# Antibody mutations against a pyridoxamine 5'-phosphate oxidase-like protein

A tryptophan on a strand, with charged residues nearby, marks this site on a pyridoxamine 5'-phosphate oxidase-like protein from Actinomycetes. All structures and binding effects here are computed and would need testing at the bench.

Target: MISLDTLALQRTVLLETRKRDGSWVATPVSIVADAGRAYFRSYDAAGKAKRLRNFPQVRVAPCTMRGRPTGPAVAGSARLLSDEEAAPVRRMLAAKHPVLHGRLVPALHRRKGWTTLHYELTLEPS

Starting antibody Fv: VH: QVQLVESGGGVVQPGGSLRLSCAASGFISSNDFMHWVRQVPGKGLEWVAIISLPNGNSYYADSVQGRFTISRDNSKKTLFLRMNSLRAEDTAVYYCAKDSLRTPGFDYWGQGTLVTVSS VL: DIQMTQSPSTLSASVGDRVTITCRASQGISDYLAWYQQKPGKAPKLLIYKATSLQSGVPSRFSGSGSGTEFTLTITSLQPEDFATYYCQQYSSAPTFGQGTKVEIK

The predicted pose of the binder on its target:
């Protein structure tokens, strides 16, 4: 089983979210960890946010930058963060990849009018 | 180990109603999903419904949508299937099944309970 | 709906035989496929999940392979307790099952 600390060393992890019919959708997401907690950012596509509101259960696997899984998935759940809770997570992501996350991604999202959502990831105990 | 035991099956006339129960022991995670799956005797399997244990959100096969309701009690150790407007084609053995996040697929099944819809 | 087609419908085999059962999906399901064994009067038992992963407690003579639309369950040395009906099931969409493959004693 991959631990939270090991998973958080990845730039990107493969997140599986569940559709209402019980099927799974896998997408890559950016992840950070701090003080034993893990967080991920999702570019706001209506589907992922709706799926997590309906079924907060997730599976998370280590992956390549292109999203190919490199190890087994672990089970967990996701909680949507408020704007106040998301602020430090945005800073952690910017620090991890300063050019991309600090400047390019926020600028692109602002230019396109897109909303970025942030979540706390809680893994099930082994 | 997880153990699932269904009850409440029986003979009922078309148009009638029935409520099935599934008692779970050894539940490990409140994050699990529960399902009802049915099998016409001597035939294949058909998925019926899913419920998320933490929030009760659910979804149904088209064949039962609007007639069946999946639910669970406050302890989340008993699963229910309320069946209304029963039809002859609903005659089957009904299984409750557990869907674990760790091992996708139905990893635990009850023994089943027979529902017969007959005049 | 994604249709799952198994072949053969019935298979006669002897103890010790290598048995192969195939399952075809009407559209791509990646590796979101499970295999079940069912004996008369009993509930199905999960054998394989995620196309190739062996469920805990299942003998190693069972194996799964495939992805996309074509999948195979293999029993490398058939045992007396393996005479049963086998089902595949996809979970890339609302769950659907194959029609089953009955493995009978020859």
């Amino acid at each position: 089983m991959i631990s939270l600390d090991t998973l958080a060393l990845q730039r990107t992890v493969l997140l599986e979210t569940r559709k209402r019919d019980g099927s799974w959708v896998a997408t890559p997401v950016s992840i950070v960890a701090d003080a034993g907690r893990a967080y991920f950012r999702s570019y706001d596509a209506a589907g992922k946010a709706k799926r997590l509101r309906n079924f907060p259960q997730v599976r998370v696997a280590p992956c390549t930058m292109r999203g190919r899984p490199t190890g087994p998935a672990v089970a967990g759940s996701a909680r949507l963060l408020s704007d106040e809770e998301a602020a430090p997570v945005r800073r952690m992501l910017a620090a991890k990849h300063p050019v991309l996350h600090g400047r390019l991604v926020p600028a692109l999202h602002r230019r396109k009018g897109w909303t970025t959502l942030h979540y706390e990831l809680t893994l099930e105990p082994s | 180990q997880v153990q699932l035991v269904e009850s409440g099956g029986g003979v009922v006339q078309p148009g009638g109603s029935l409520r099935l129960s599934c008692a779970a022991s050894g539940f490990i995670s409140s994050n699990d999903f529960m399902h009802w799956v049915r099998q016409v005797p001597g035939k294949g399997l058909e998925w019926v419904a899913i419920i998320s244990l933490p929030n009760g959100n659910s979804y149904y096969a088209d064949s039962v949508q609007g007639r069946f309701t999946i639910s669970r009690d406050n302890s989340k150790k008993t699963l229910f299937l309320r069946m209304n407007s029963l039809r002859a084609e609903d005659t089957a053995v009904y299984y409750c099944a557990k869907d674990s996040l760790r091992t996708p697929g139905f990893d635990y099944w009850g023994q089943g309970t027979l529902v017969t819809v007959s005049s | 709906d994604i249709q799952m087609t198994q072949s053969p419908s019935t298979l006669s085999a002897s103890v010790g035989d290598r048995v192969t059962i195939t399952c075809r999906a009407s559209q791509g399901i990646s590796d979101y496929l499970a295999w079940y064994q069912q004996k008369p009067g009993k509930a199905p038992k999960l054998l394989i999940y995620k196309a190739t992963s062996l469920q805990s407690g299942v003998p190693s003579r069972f194996s799964g392979s495939g992805s996309g639309t074509e999948f195979t369950l293999t029993i490398t040395s058939l045992q007396p307790e393996d005479f049963a009906t086998y089902y595949c099931q996809q979970y890339s969409s609302a769950p659907t099952f194959g029609q089953g493959t009955k493995v009978e004693i020859k």

Numbering runs sequentially along each chain. Antibody residues carry VH or VL, and all others are the target's. Each mutant is compared with the parent, the best design so far.

## VH S52->Y

Would VH S52->Y be a gain or a loss for predicted binding? A large loss. In CDR-H2, tyrosine keeps serine's contact with F55 and hydrogen bond to Q57, and also reaches P56. However, VH S29 and N31 lose their bonds to E124, and VH N57 its bond to the N54 backbone. The bulky ring probably displaces the neighbouring loops.

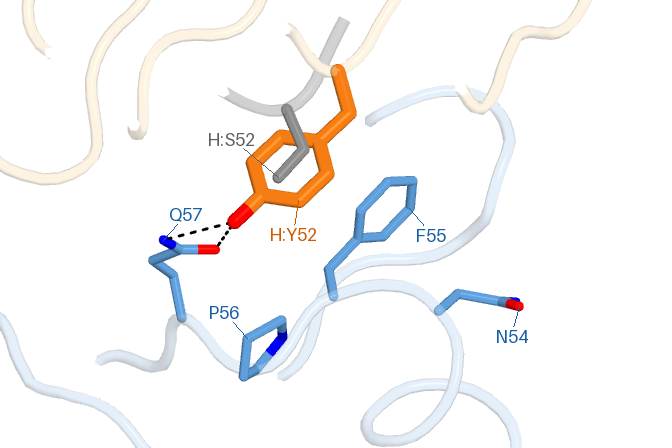
VH S52->Y near F55, P56 and Q57, with the old side chain gray, the new one orange and target residues blue. Each close-up shows one of several predicted models, with close polar atoms joined by dashes; only those that persist from model to model count as bonds in the text.

## VH Y59->R/R102->S

Is VH Y59->R/R102->S predicted to enhance affinity, reduce it or be neutral? To reduce it sharply. Tyrosine lay against R20 and D21, while its replacement meets only D21. In CDR-H3, serine gives up arginine's salt bridge to E124 and bonds to R59 and P125. Either mutation could be responsible.

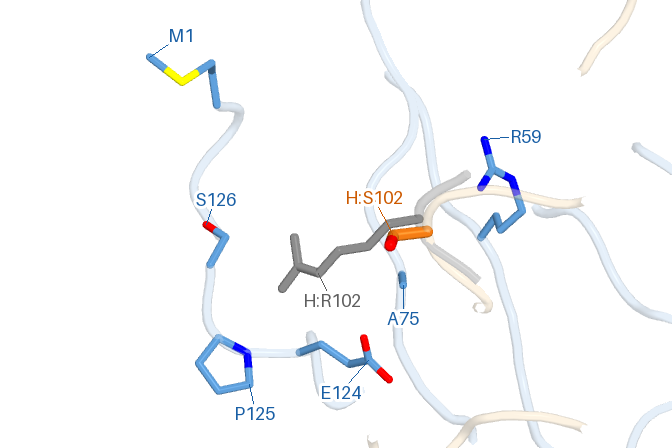
VH R102->S near R59, E124 and P125.

## VH L101->N

Is VH L101->N predicted to strengthen or weaken binding? To weaken it greatly. This CDR-H3 leucine nestled against W24, Q57 and A75, its backbone bonding to R59. The mutant cannot be placed reliably, but a polar amide plausibly suits that surface poorly.

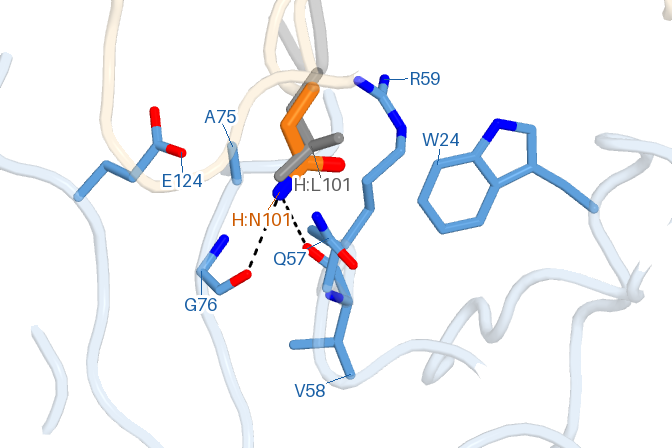
VH L101->N near W24, Q57, R59 and A75.

## VH S29->N/R102->V

How is VH S29->N/R102->V predicted to affect complex formation? It is strongly disfavoured. Asparagine preserves the CDR-H1 hydrogen bond to E124, but valine only grazes the target, and VL Y32 leaves W24. Losing arginine's charge and reach is the likelier cause, though this is not isolated.

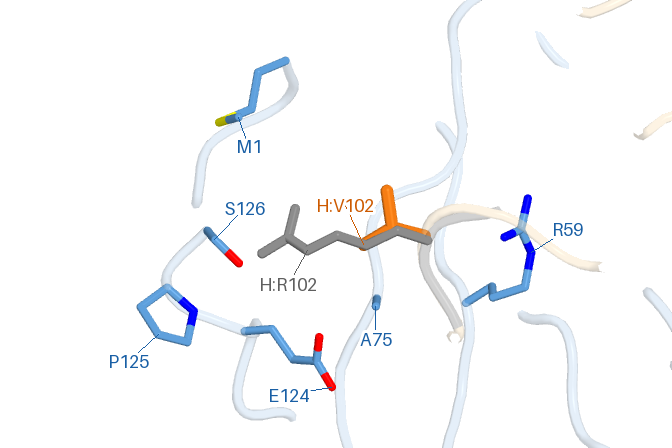
VH R102->V near R59, A75 and E124.

## VH N31->T/D32->S/Y59->D/D99->Y

Would VH N31->T/D32->S/Y59->D/D99->Y be a predicted gain or loss? A large loss. In the parent, VH N31 bonds to Q57 and E124, VH D32 brushes Q57, VH Y59 covers R20 and D21, and VH D99 pairs with R18. With no dependable model of the mutant complex, the blame cannot be divided.

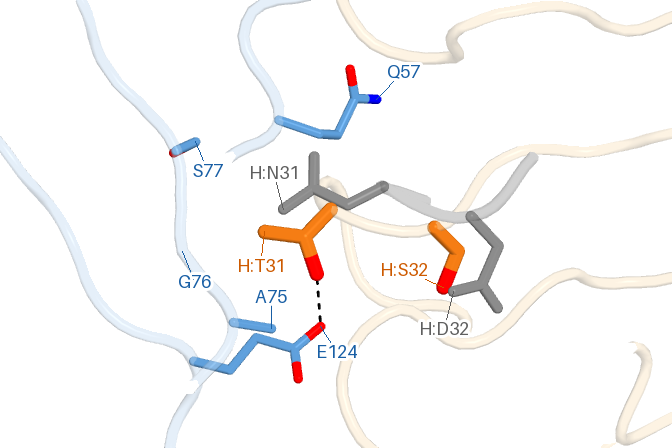
VH N31->T/D32->S near Q57 and E124.

## VH P54->V

Does VH P54->V class as affinity-enhancing, affinity-reducing or neutral? Affinity-enhancing, by prediction. Proline rested on Q57, whereas valine rests on P56. A branched hydrocarbon may fit that ring well, or removing proline may relax CDR-H2. This mutant becomes the parent.

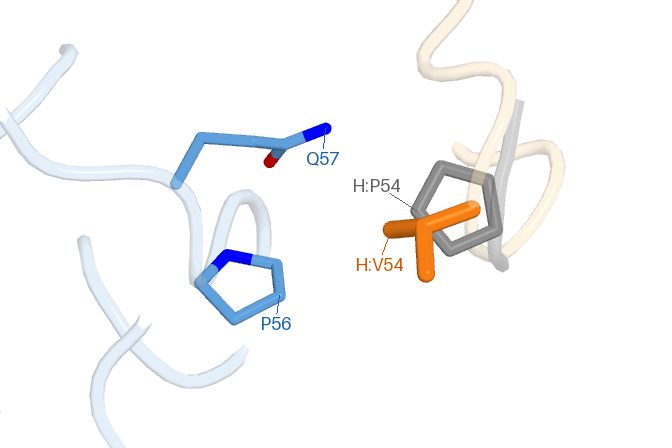
VH P54->V near P56 and Q57.

## VH N31->A/D32->E/N55->E and VL P95->N

Is VH N31->A/D32->E/N55->E with VL P95->N expected to strengthen or weaken binding? To weaken it. Alanine keeps the backbone bond to Q57 but cannot bond to E124, and VH E32 still only skims Q57. VH E55 trades a bond to N54 for contact with P56, which VH V54 leaves. A new bond from VL N95 to the D21 backbone apparently does not compensate.

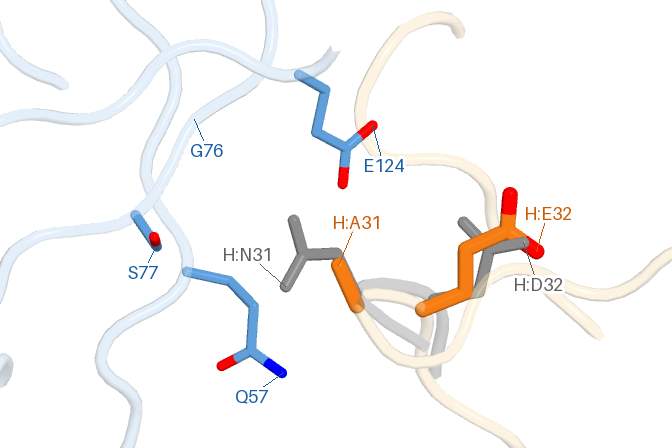
VH N31->A/D32->E near Q57 and E124.

## VH F33->M and VL Y32->W

What is predicted for complex formation with VH F33->M and VL Y32->W? Little change. Methionine retains R18 and F55 but loses Q57. In CDR-L1, tryptophan still lies against W24 and replaces the hydrogen bond to E16 with packing. Both may be adequate substitutes, or their effects may cancel. The parent stays.

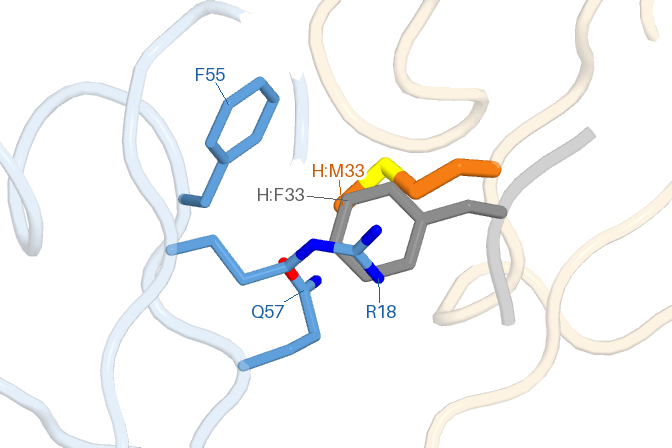
VH F33->M near R18, F55 and Q57.

## VH N55->T/P104->G

Would VH N55->T/P104->G be a gain or a loss in modelled binding? A large loss. The asparagine bonded to the N54 backbone, and the proline leaned on R59. Threonine is shorter and glycine may loosen CDR-H3, but the mutant's placement is too uncertain to test either idea.

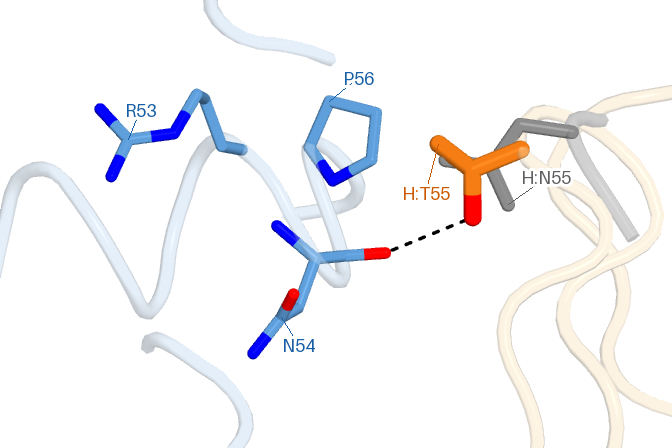
VH N55->T near N54 and P56.

## VH P104->G and VL Y32->L/S93->R/A94->G

Should VH P104->G with VL Y32->L/S93->R/A94->G enhance, reduce or preserve affinity? A steep reduction is predicted. The glycines largely withdraw from R59 and D21, and leucine abandons E16 and W24. VL R93, like the serine, hardly meets D21 or S23. VH L101 and R102 also lose contacts, suggesting a broadly loosened interface.

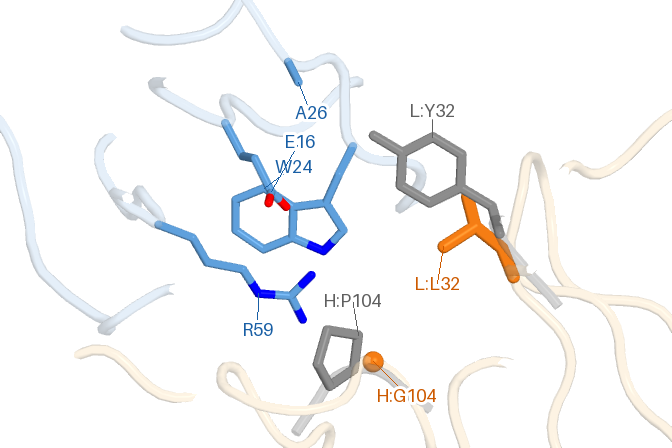
VL Y32->L and VH P104->G near E16, W24 and R59.

## VH I50->L/L101->P

Is VH I50->L/L101->P predicted to strengthen or weaken binding? To strengthen it. In CDR-H2, leucine reaches F55, where isoleucine scarcely met the target. Proline gives up packing on R59 and A75 but keeps W24, Q57 and the backbone bond to R59. Unlike asparagine, it stays nonpolar, and it may stiffen the loop. Neither earns sole credit, and both enter the parent.

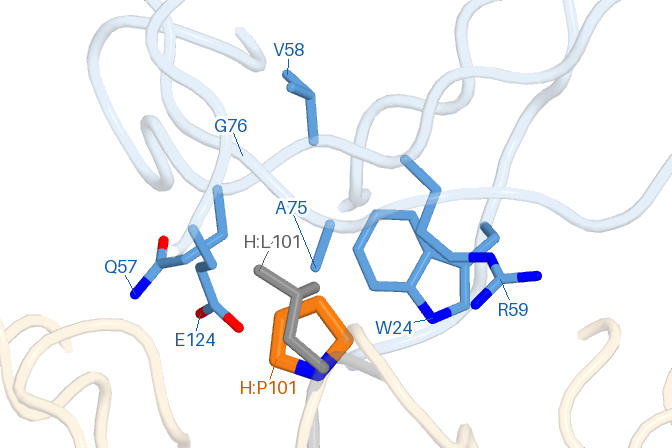
VH L101->P near W24, Q57 and R59.

## VH Y59->M

How should VH Y59->M affect complex formation? It is predicted to be strongly disfavoured. Methionine shifts from R20 and D21 to D21 and G22, and VL A94 loses its backbone bond to D21. Despite new bonds elsewhere, a flexible chain seems a poor substitute for tyrosine's flat ring against this loop.

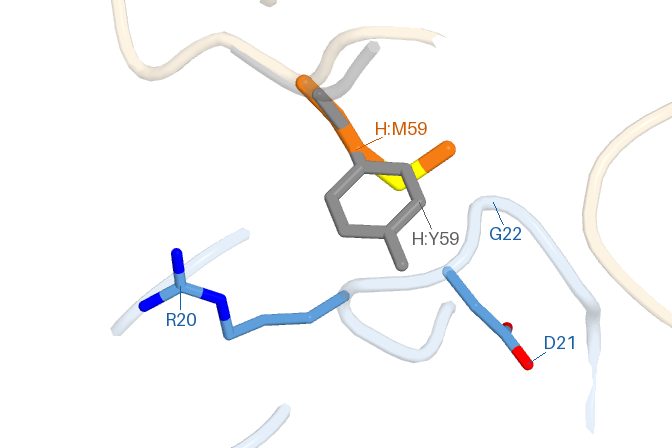
VH Y59->M near R20, D21 and G22.

## VH N57->W/Y59->W

Would VH N57->W/Y59->W be a computed gain or loss? A large loss. Asparagine bonded to both the side chain and backbone of N54, while tyrosine covered R20 and D21. The tryptophans may crowd CDR-H2, although no trustworthy pose emerges to show it.

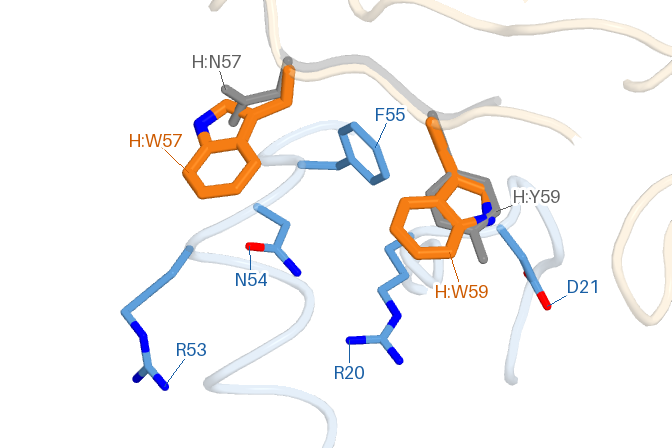
VH N57->W/Y59->W near R20, D21, N54 and F55.

## VH N31->F/V54->W/S58->K and VL P95->A

Is VH N31->F/V54->W/S58->K with VL P95->A affinity-enhancing, affinity-reducing or neutral? Predicted to be affinity-enhancing. Phenylalanine loses the hydrogen bond to E124 but keeps the backbone bond to Q57 and spreads over G76, S77, E124 and P125. Tryptophan extends from P56 to Q57 and S77. VH K58 and VL A95 make no lasting contact. The broad rings probably help, though neither is tested alone. All four mutations carry forward.

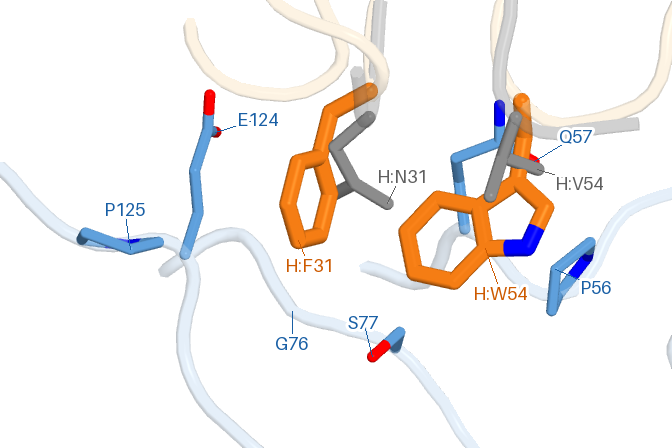
VH N31->F/V54->W near P56, Q57, S77 and E124.

## VL Y32->E

Is VL Y32->E expected to strengthen or weaken binding? To weaken it greatly. Tyrosine bonded to E16 and lay against W24. Glutamate does neither and brings a negative charge beside E16, so repulsion probably compounds the loss of the ring.

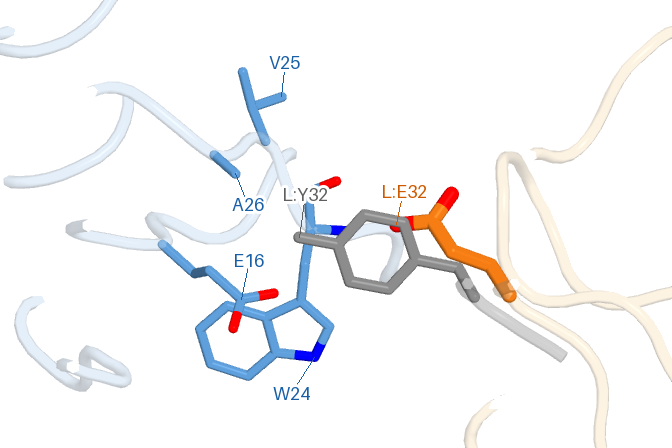
VL Y32->E near E16 and W24.

## VH F31->D/L50->I/P104->Y and VL A94->P

What do VH F31->D/L50->I/P104->Y and VL A94->P mean for complex formation? It is predicted to be disfavoured. Aspartate retains only packing on Q57 and sits near the like-charged E124. Isoleucine loses F55, and proline, lacking an amide hydrogen, loses the backbone bond to D21. VH Y104 adds bonds to E16 and R59, apparently too little to compensate.

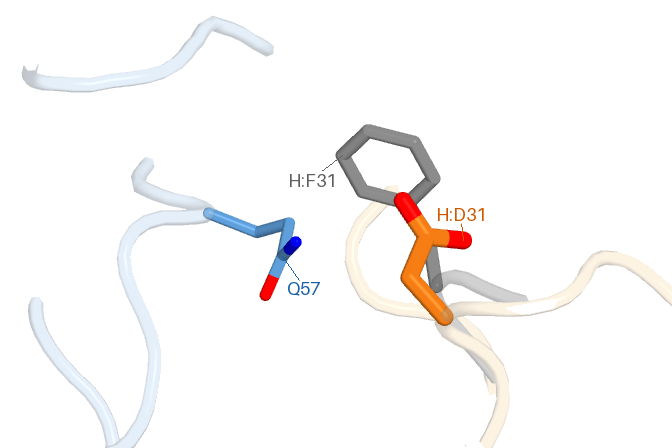
VH F31->D near Q57, with the old binder laid onto the new pose.

## What the predictions favor

The best design carries VH N31->F/I50->L/P54->W/S58->K/L101->P and VL P95->A. It is predicted to bind far better than the start, with a confidently modelled interface.

Final sequence: VH: QVQLVESGGGVVQPGGSLRLSCAASGFISSFDFMHWVRQVPGKGLEWVALISLWNGNKYYADSVQGRFTISRDNSKKTLFLRMNSLRAEDTAVYYCAKDSPRTPGFDYWGQGTLVTVSS VL: DIQMTQSPSTLSASVGDRVTITCRASQGISDYLAWYQQKPGKAPKLLIYKATSLQSGVPSRFSGSGSGTEFTLTITSLQPEDFATYYCQQYSSAATFGQGTKVEIK

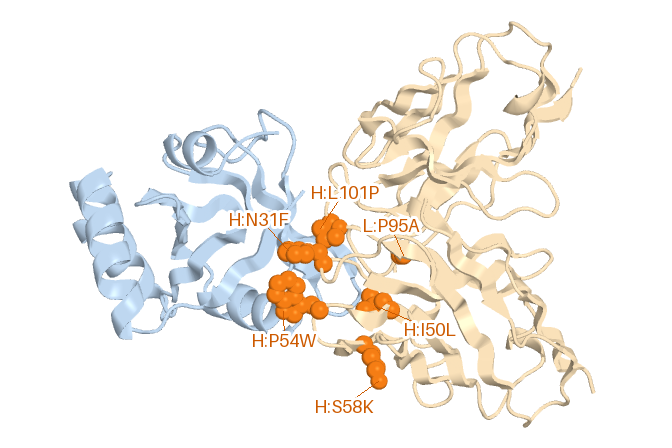
The final complex, with the target pale blue, the binder pale orange and mutated side chains as orange spheres.

The predictions favor broad rings at VH 31 and 54, covering the surface around Q57 and S77, and a small serine at VH 52. They favor nonpolar residues at VH 50 against F55 and VH 101 against W24. VL 32 suits an aromatic beside W24 and E16, and VH 59 suits tyrosine against R20 and D21.

Polar anchors look worth keeping, though they are only changed in combination: VH R102 with E124, VH D99 with R18, VH N55 and N57 with N54, and the VL A94 backbone with D21.

The models argue against bulk at VH 52, a polar amide at VH 101 and acid at VL 32. More tentatively, they discourage acid at VH 31 and glycine at VH 104.